# Side-chain swaps in a nanobody against a DUF6895 protein

The target is a DUF6895 domain-containing protein from Lacticaseibacillus sharpeae.

Target sequence: MDAYVITHSVFYMTDSGTQMITDRHLRKSIRLLLIAIIANNYLEENIDILAEAILGLCFIQPDKVEMSFIDSAIEYILSKQNLDGSFYGPKSNELRNLSEFEKKYHTTLVVLGVLNAYKRKEYSSNY

Starting nanobody, numbered sequentially along the chain: QVQLQESGGGLVQPGGSLRLSCAASGSISDYYFVGWYRQAPGKQREPVAISSRSGNTDYAEPVKGRFTISRDNAQNKVYLQMNSLKPEDTAVYYCWLLKPGPLPFSWGQGTQVTVSS

Modelled complex:
């Protein structure tokens, strides 16, 4: 719960990456929280919140080390892609009576958002 | 997998200082982030500080200006200098390392910090 509040607040404050957070102290606080979310959720293999936290990092002006980390995390996330190109949501969803669509749709959309945000950062760094 | 051992905790009066140390069994230079968490009794674990491989540091608001994270890659150690300690800083402090992959981070066993009169 707290993790999704943080990631969604970043998406809202940056208008999904189209606006900058100019307050350096706020950016540094958000960075700390996003990295903590990533650390906590790797062990549970929760691709959904991991992808959301990575997307948040893309929106807050990552430095070279953070971009290298984001690139490596994307490779990890892509290693979990299903044969049809989708991604399963949290393993806790497997304990619920959900359709295959419901198990996949949100996480797949978040990962597409990450790939789009990363591609735009790559384009910007070439200029 | 790198093993971590925290030390340097203890009992200290308000306003005092402690320096926590975290010794790693292997190289820490390959990890993108090193950091400290803390957990007080009956509370959820919370982040305290992180340091990236580039040397950038970030701090939680309750500790900003009082705590300083540092690392020594040559000796594979991470430190947390804690000044102006307050009773609300009482917790078990854990160091951690993070990189992507199937074993993305390591936790230490923790070291107790108690700030009381």
């Amino acid at each position: 719960m707290d993790a999704y509040v943080i990631t969604h607040s970043v998406f809202y404050m940056t208008d999904s990456g189209t606006q900058m957070i100019t307050d350096r102290h706020l950016r540094k606080s958000i960075r700390l929280l996003l990295i903590a979310i990533i650390a906590n959720n790797y062990l549970e293999e929760n691709i959904d919140i991991l992808a959301e936290a990575i997307l948040g990092l893309c929106f807050i002006q990552p430095d070279k080390v953070e971009m290298s980390f984001i690139d490596s995390a994307i490779e990890y996330i892509l290693s979990k892609q299903n044969l049809d190109g989708s991604f399963y949501g949290p393993k806790s969803n497997e304990l619920r009576n959900l359709s295959e669509f419901e198990k996949k749709y949100h996480t797949t959309l978040v990962v597409l958002g990450v790939l789009n945000a990363y591609k735009r950062k790559e384009y910007s760094s070439n200029y | 997998q790198v093993q971590l051992q925290e030390s340097g905790g203890g009992l200290v009066q308000p306003g005092g200082s402690l320096r926590l140390s975290c010794a790693a069994s292997g190289s820490i230079s390959d990890y993108y982030f090193v950091g400290w968490y803390r957990q007080a009794p009956g509370k959820q674990r919370e982040p305290v500080a992180i340091s990236s491989r580039s040397g950038n540091t970030d701090y939680a608001e309750p500790v900003k200006g009082r705590f300083t994270i540092s690392r020594d890659n040559a000796q594979n150690k991470v430190y947390l200098q804690m000044n102006s300690l307050k009773p609300e800083d009482t917790a078990v402090y854990y160091c951690w390392l993070l990189k992507p992959g199937p074993l993305p981070f390591s936790w230490g066993q923790g070291t107790q910090v108690t700030v009381s009169s």

All structures and binding outcomes here are computer predictions, not measurements.

## Candidate 1: Y32D/I50G/D58N/Y59R

With Y32D/I50G/D58N/Y59R present, the binder's predicted hold on the target loosened sharply. In CDR1, Tyr32 had hydrogen-bonded to target Ser68 and Ser72. In CDR2, Ile50 had covered target Leu32 and Ile35, Asp58 had formed a salt bridge with target Lys28, and Tyr59 was peripheral. The variant could not be placed reliably, and no single swap could be blamed.

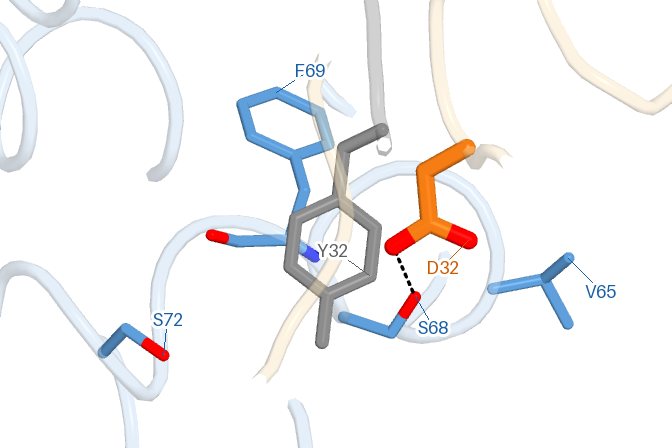
Y32D near target Val65, Ser68, Phe69 and Ser72, with the old side chain gray, the new one orange and target residues blue. The close-ups each come from a single predicted structure, whose polar contacts are dashed; the text follows the consensus of the predictions, so the two can differ.

## Candidate 2: L98F

The L98F variant's predicted affinity fell steeply. Leu98 in CDR3 had nestled against target Ala39, Tyr42 and Phe69, whereas phenylalanine gave no dependable binding geometry. Both are hydrophobic, so the rigid ring was probably the wrong size or shape.

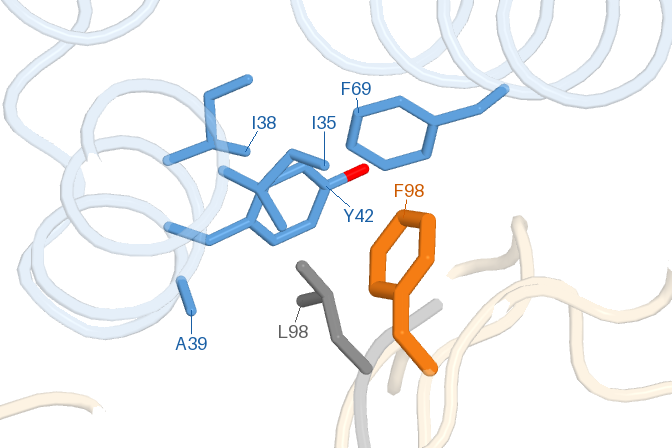
L98F beside target Ile35, Ile38, Ala39, Tyr42 and Phe69.

## Candidate 3: F33Y/P104F

Predicted affinity after F33Y/P104F stood above that of the parent sequence. In CDR1, Tyr33 kept the old ring's contacts with target Ile35 and Phe69 but dropped Glu66. In CDR3, Pro104 had touched target Tyr42, while Phe104 found no lasting partner. These contacts did not explain the gain. Both swaps entered the parent sequence.

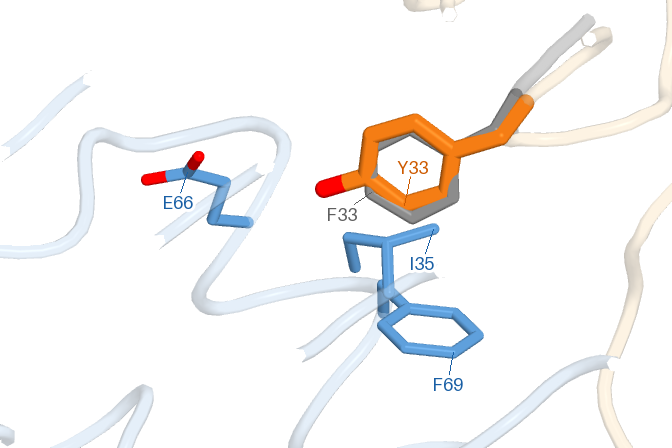
F33Y beside target Ile35, Glu66 and Phe69.

## Candidate 4: Y32M

The binder bearing Y32M was predicted to engage the target less tightly than the parent sequence did. Methionine still reached target Phe69 but, lacking a hydroxyl, lost the hydrogen bonds to Ser68 and Ser72. Framework Glu61 also lost its bond to target Ser29. Either loss may have contributed.

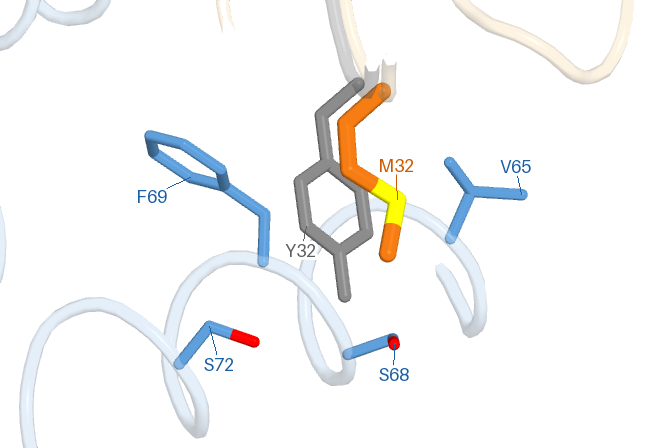
Y32M near target Val65, Ser68, Phe69 and Ser72.

## Candidate 5: Y33R/Y59F/L98W/F105I

Against the parent sequence, Y33R/Y59F/L98W/F105I lost heavily on predicted affinity, and no credible complex emerged. Binder Tyr33, Leu98 and Phe105 had together covered target Ile35, Ala39, Leu43 and Phe69, with Tyr59 at the margin. A charge beside that greasy surface and another large ring at 98 were both plausible culprits.

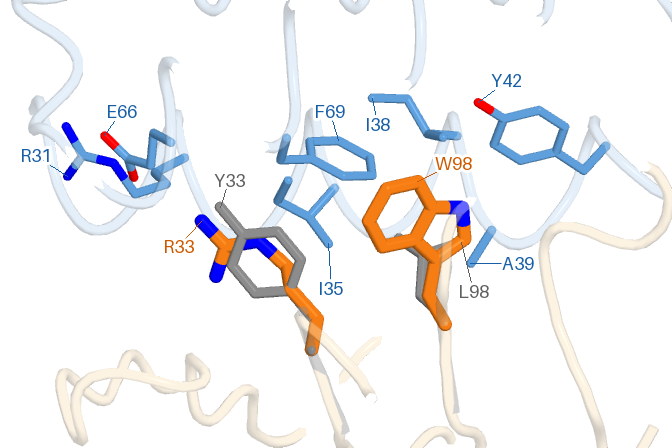
Y33R and L98W, overlaid on the earlier pose, near target Ile35, Ala39, Tyr42 and Phe69.

## Candidate 6: Y32L/Y33H

With Y32L/Y33H in place, the modelled grip weakened greatly, leaving the binder's position uncertain. Leucine could not reproduce Tyr32's hydrogen bonds to the target serines. Histidine offered target Ile35 and Phe69 a smaller, more polar ring than Tyr33, so both CDR1 swaps may have hurt.

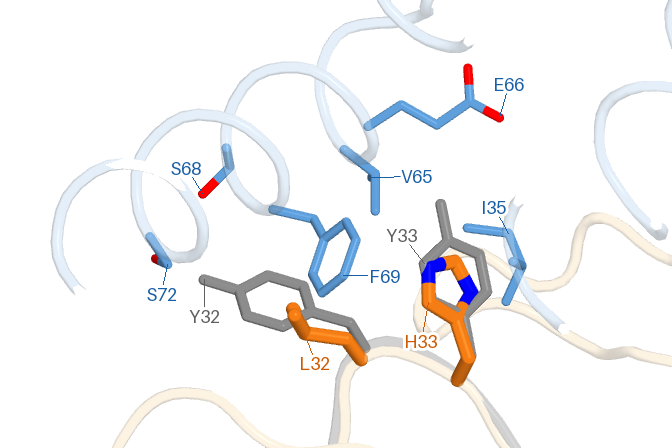
Y32L and Y33H, overlaid on the earlier pose, near target Ile35, Ser68, Phe69 and Ser72.

## Candidate 7: Y32F/G101E

The Y32F/G101E variant's computed affinity decreased drastically, with no trustworthy pose. Phe32 kept the ring but lacked the hydroxyl for bonding to target Ser68 and Ser72. Glu101 added bulk and charge where a CDR3 glycine had only grazed target Tyr42 and Tyr76. Their effects could not be separated.

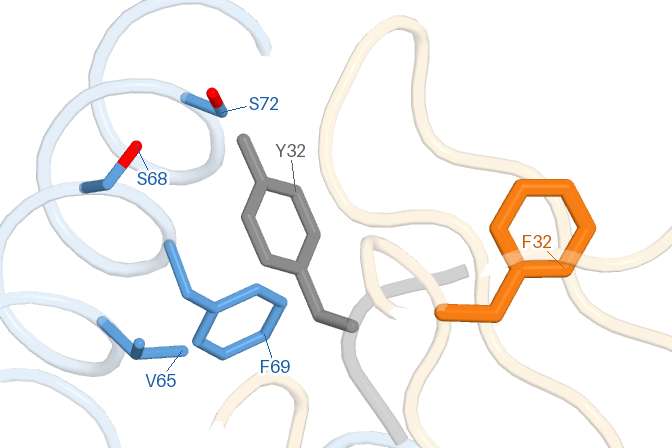
Y32F, overlaid on the earlier pose, near target Val65, Ser68, Phe69 and Ser72.

## Candidate 8: F105A

Affinity after F105A was predicted to exceed that of the parent sequence. Phe105 in CDR3 had rested on target Ala39 and Leu43. Alanine kept only Ala39, but framework Trp107 now reached that residue too. Removing the ring perhaps let the binder settle closer to the helix. The swap was carried forward.

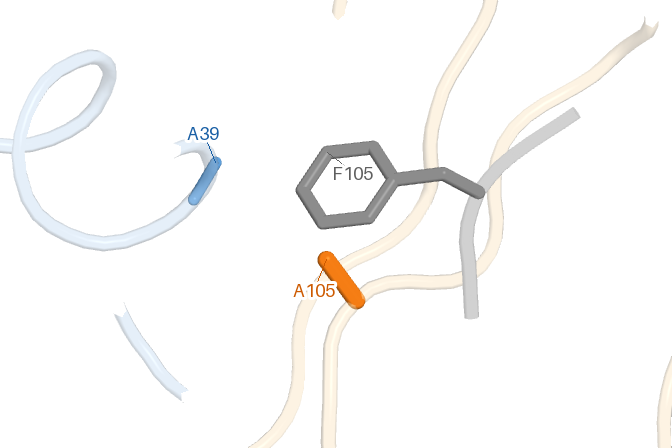
F105A beside target Ala39, with the old binder overlaid on the new pose.

## Candidate 9: Y33F/S54A/L98V/P100D

The binder bearing Y33F/S54A/L98V/P100D engaged the target far less tightly than the parent sequence in the prediction. Phe33 regained target Glu66, while Ala54 and Asp100 kept their predecessors' contacts. The shorter Val98 held target Phe69 but no longer reached Ile38, suggesting an underfilled site. Binder Ile50 and Trp107 also lost target Arg31 and Ala39, respectively, so the cause may have been shared.

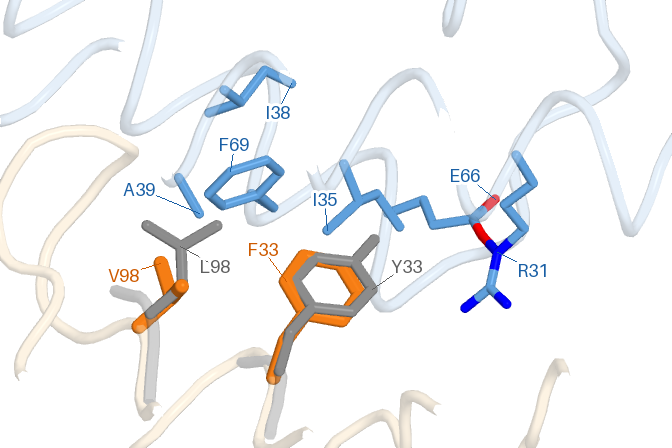
Y33F and L98V near target Ile35, Ile38, Glu66 and Phe69.

## Candidate 10: G101R

Against the parent sequence, G101R lost on predicted affinity. Glycine had only skimmed target Ser72 and Tyr76, whereas arginine leaned on Ser72 and formed a salt bridge with Glu75. Despite further gains nearby, binder Tyr32 came away from target Ser68 and Phe69. The new ion pair apparently did not pay for that disruption.

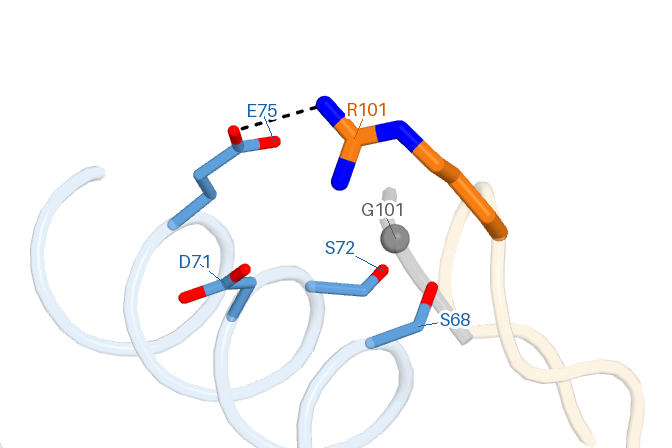
G101R near target Ser72 and Glu75, with the old binder overlaid on the new pose.

## Candidate 11: Y32S/D58Y/P100G/L103F

With Y32S/D58Y/P100G/L103F present, the predicted hold tightened and the binder shifted on the target. In CDR3, Leu103 had offered a backbone hydrogen bond to target Tyr42. Phe103 instead lay across two target helices, touching Ile38, Tyr42, Phe69, Ser72, Ala73 and Tyr76. In CDR2, Tyr58 traded aspartate's salt bridges with target Lys28 and Arg31 for packing on Ser29, Leu32 and Leu33.

Binder Ser32 made no steady contact, and Gly100 stayed marginal, though it may have freed the loop. The new aromatic packing plausibly made Tyr32 dispensable, but no swap was tested alone. All four joined the parent sequence.

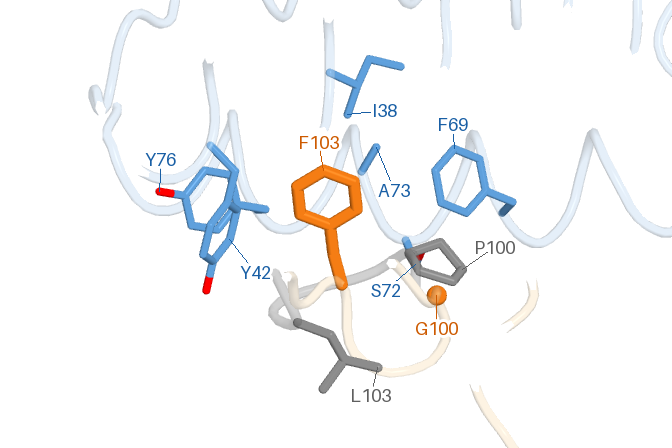
L103F and P100G near target Ile38, Tyr42, Phe69 and Tyr76, with the old binder overlaid on the new pose.

## Candidate 12: S52D/S54D

The S52D/S54D variant's predicted affinity decreased. In CDR2, Ser52 had merely brushed target Leu32, while Asp52 pressed against it and paired with Lys28. Position 54 stayed out of contact. Binder Tyr33, Leu98 and Ala105 lost target Phe69, Ile38 and Tyr42, respectively, which probably outweighed the salt bridge.

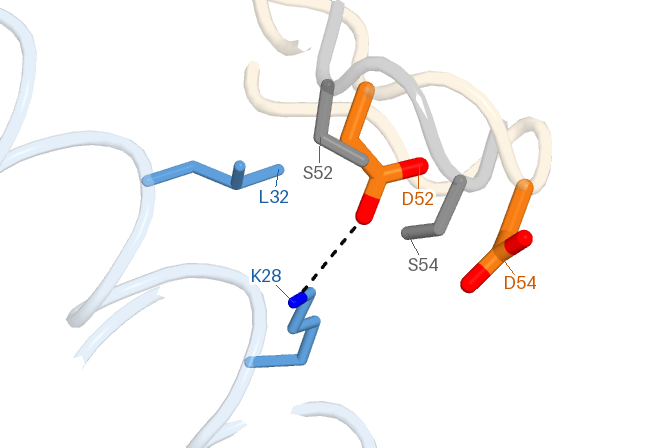
S52D and S54D near target Lys28 and Leu32.

## Candidate 13: S52D/R53S

Computed affinity after S52D/R53S stood below that of the parent sequence. Asp52 again met target Leu32, now without a salt bridge, and neither residue at 53 held a contact. Binder Tyr33, Tyr58 and Trp96 each lost some packing. Two losses with Asp52 suggested that a carboxylate suited this leucine poorly, although it was never tried alone.

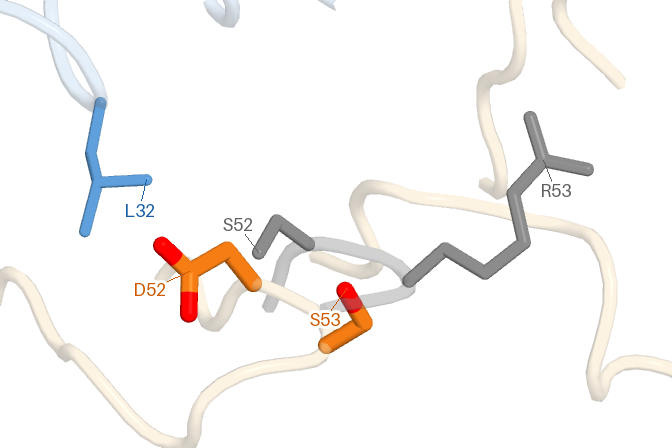
S52D and R53S near target Leu32.

## Candidate 14: Y33W/Y58L

The binder bearing Y33W/Y58L was expected to bind less tightly than the parent sequence. Trp33 kept target Ile35 and Phe69 but exchanged Leu32 for Glu66. Leu58 kept target Leu32 but left Ser29 and Leu33 for Lys28 and Arg31. Both had traded a hydrophobic neighbor for charged ones, a likely poorer match.

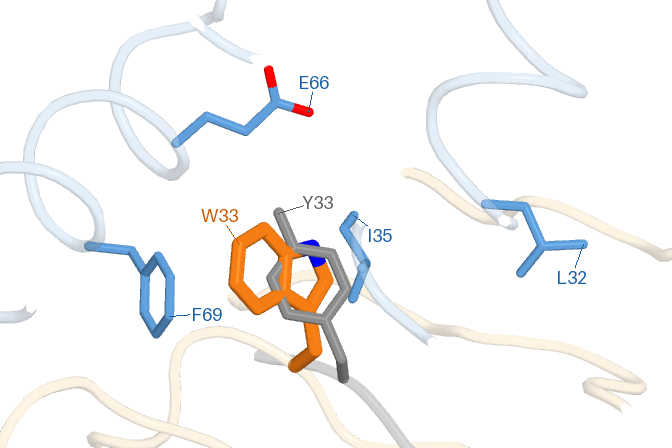
Y33W beside target Leu32, Ile35, Glu66 and Phe69.

## Candidate 15: Y33P/W96R

Against the parent sequence, Y33P/W96R lost badly on predicted affinity and yielded no convincing placement. Binder Tyr33 had covered target Leu32, Ile35 and Phe69, while Trp96 in CDR3 had covered Ile35, Ala36 and Ala39. Replacing these central rings with a backbone-constraining proline and a charge probably dismantled the hydrophobic core of the interface.

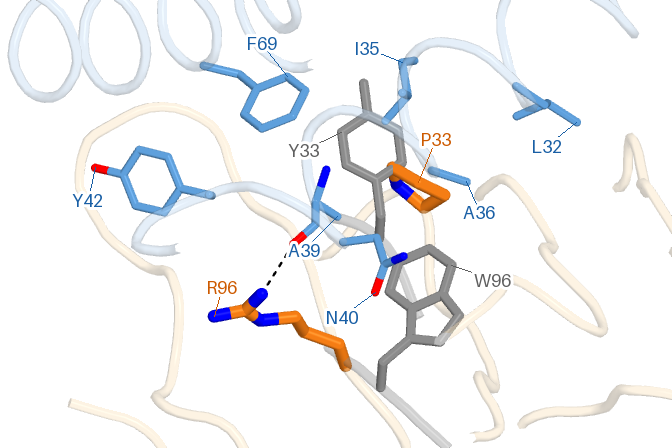
W96R and Y33P near target Leu32, Ile35, Ala36, Ala39 and Phe69.

## Candidate 16: G101A/F103I

With G101A/F103I present, the predicted hold loosened. Ala101, like glycine, hardly met target Ser72. Ile103 kept target Tyr42, Ser72, Ala73 and Tyr76 but missed Ile38 and Phe69, and binder Leu98 lost Ile38 too. New backbone hydrogen bonds from binder positions 100 and 103 seemingly could not replace the ring's reach.

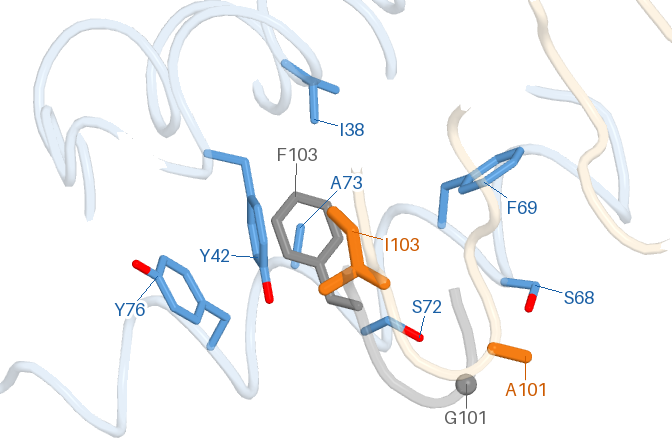
F103I and G101A near target Ile38, Tyr42, Phe69, Ser72 and Tyr76.

## Candidate 17: Y58Q/F103Y

The Y58Q/F103Y variant's modelled affinity dropped greatly. Gln58 kept target Ser29 and Leu32 but lost Leu33. Tyr103 retained none of phenylalanine's steady contacts, perhaps because the largely nonpolar site could not accommodate a hydroxyl. New hydrogen bonds from binder Tyr33 to target Glu66 and from Gly101 to target Ser72 did not rescue it.

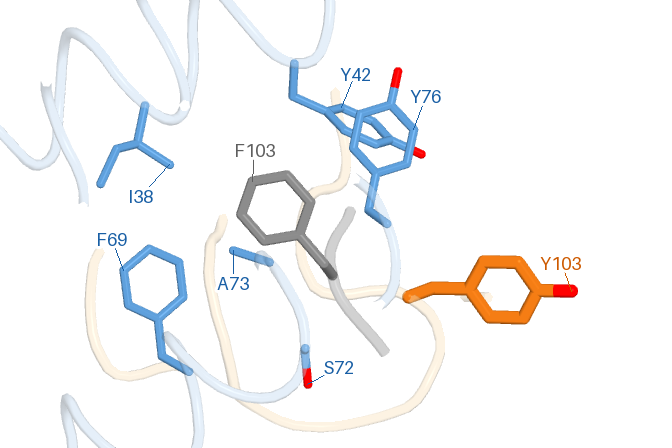
F103Y near target Ile38, Tyr42, Phe69, Ser72, Ala73 and Tyr76.

## Candidate 18: T57D/K99D/F103I/A105S

Predicted affinity after T57D/K99D/F103I/A105S stood far below that of the parent sequence. Binder positions 57 and 99 stayed peripheral as aspartates. The pose shifted, leaving Ile103 with only target Tyr42, while Ser105 gave up Tyr42 for a hydrogen bond to the target's Ala39 backbone. Losing the broad packing at 103 was a likely contributor.

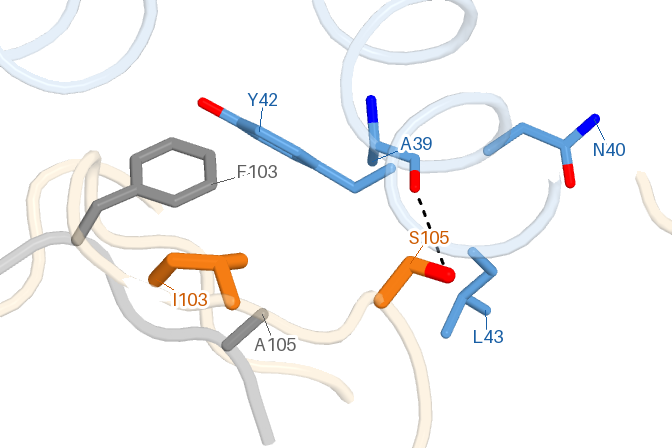
F103I and A105S near target Ala39, Asn40, Tyr42 and Leu43, with the old binder overlaid on the new pose.

## What the target wants from a binder

Candidate 11 was the best overall, carrying Y32S/F33Y/D58Y/P100G/L103F/P104F/F105A. Its predicted binding was far better than the start's, although the modelled interface was only moderately certain.

Final sequence: QVQLQESGGGLVQPGGSLRLSCAASGSISDYSYVGWYRQAPGKQREPVAISSRSGNTYYAEPVKGRFTISRDNAQNKVYLQMNSLKPEDTAVYYCWLLKGGPFFASWGQGTQVTVSS

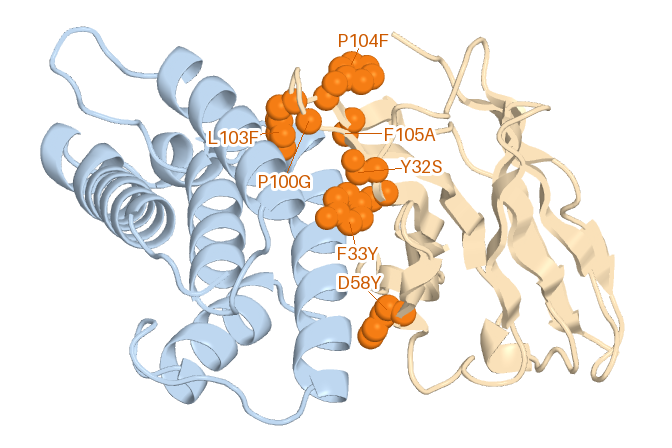
The final complex, with the target pale blue, the binder pale orange and side chains differing from the start as orange spheres.

The predictions favored close hydrophobic packing on the target's helices. Binder Tyr33, Ile50, Tyr58 and Trp96 covered the stretch from target Leu32 to Ala39, with Tyr33 also reaching Phe69. Phe103 filled the site lined by target Ile38, Tyr42, Phe69 and Tyr76. Framework Tyr37 and Trp107 added packing and hydrogen bonds to the target backbone at Ala36 and Ala39.

The preferred binder side chains were tyrosine at 33 and 58, a medium aliphatic leucine at 98, phenylalanine at 103, glycine at 101 and a small alanine at 105. Tyr32 appeared useful until the pose shifted. Much of this evidence came from combined swaps.

The predictions argued against a ring at 98, charges in the hydrophobic center, and isoleucine or tyrosine at 103. New salt bridges at the rim were also disfavored when they came at the expense of existing packing.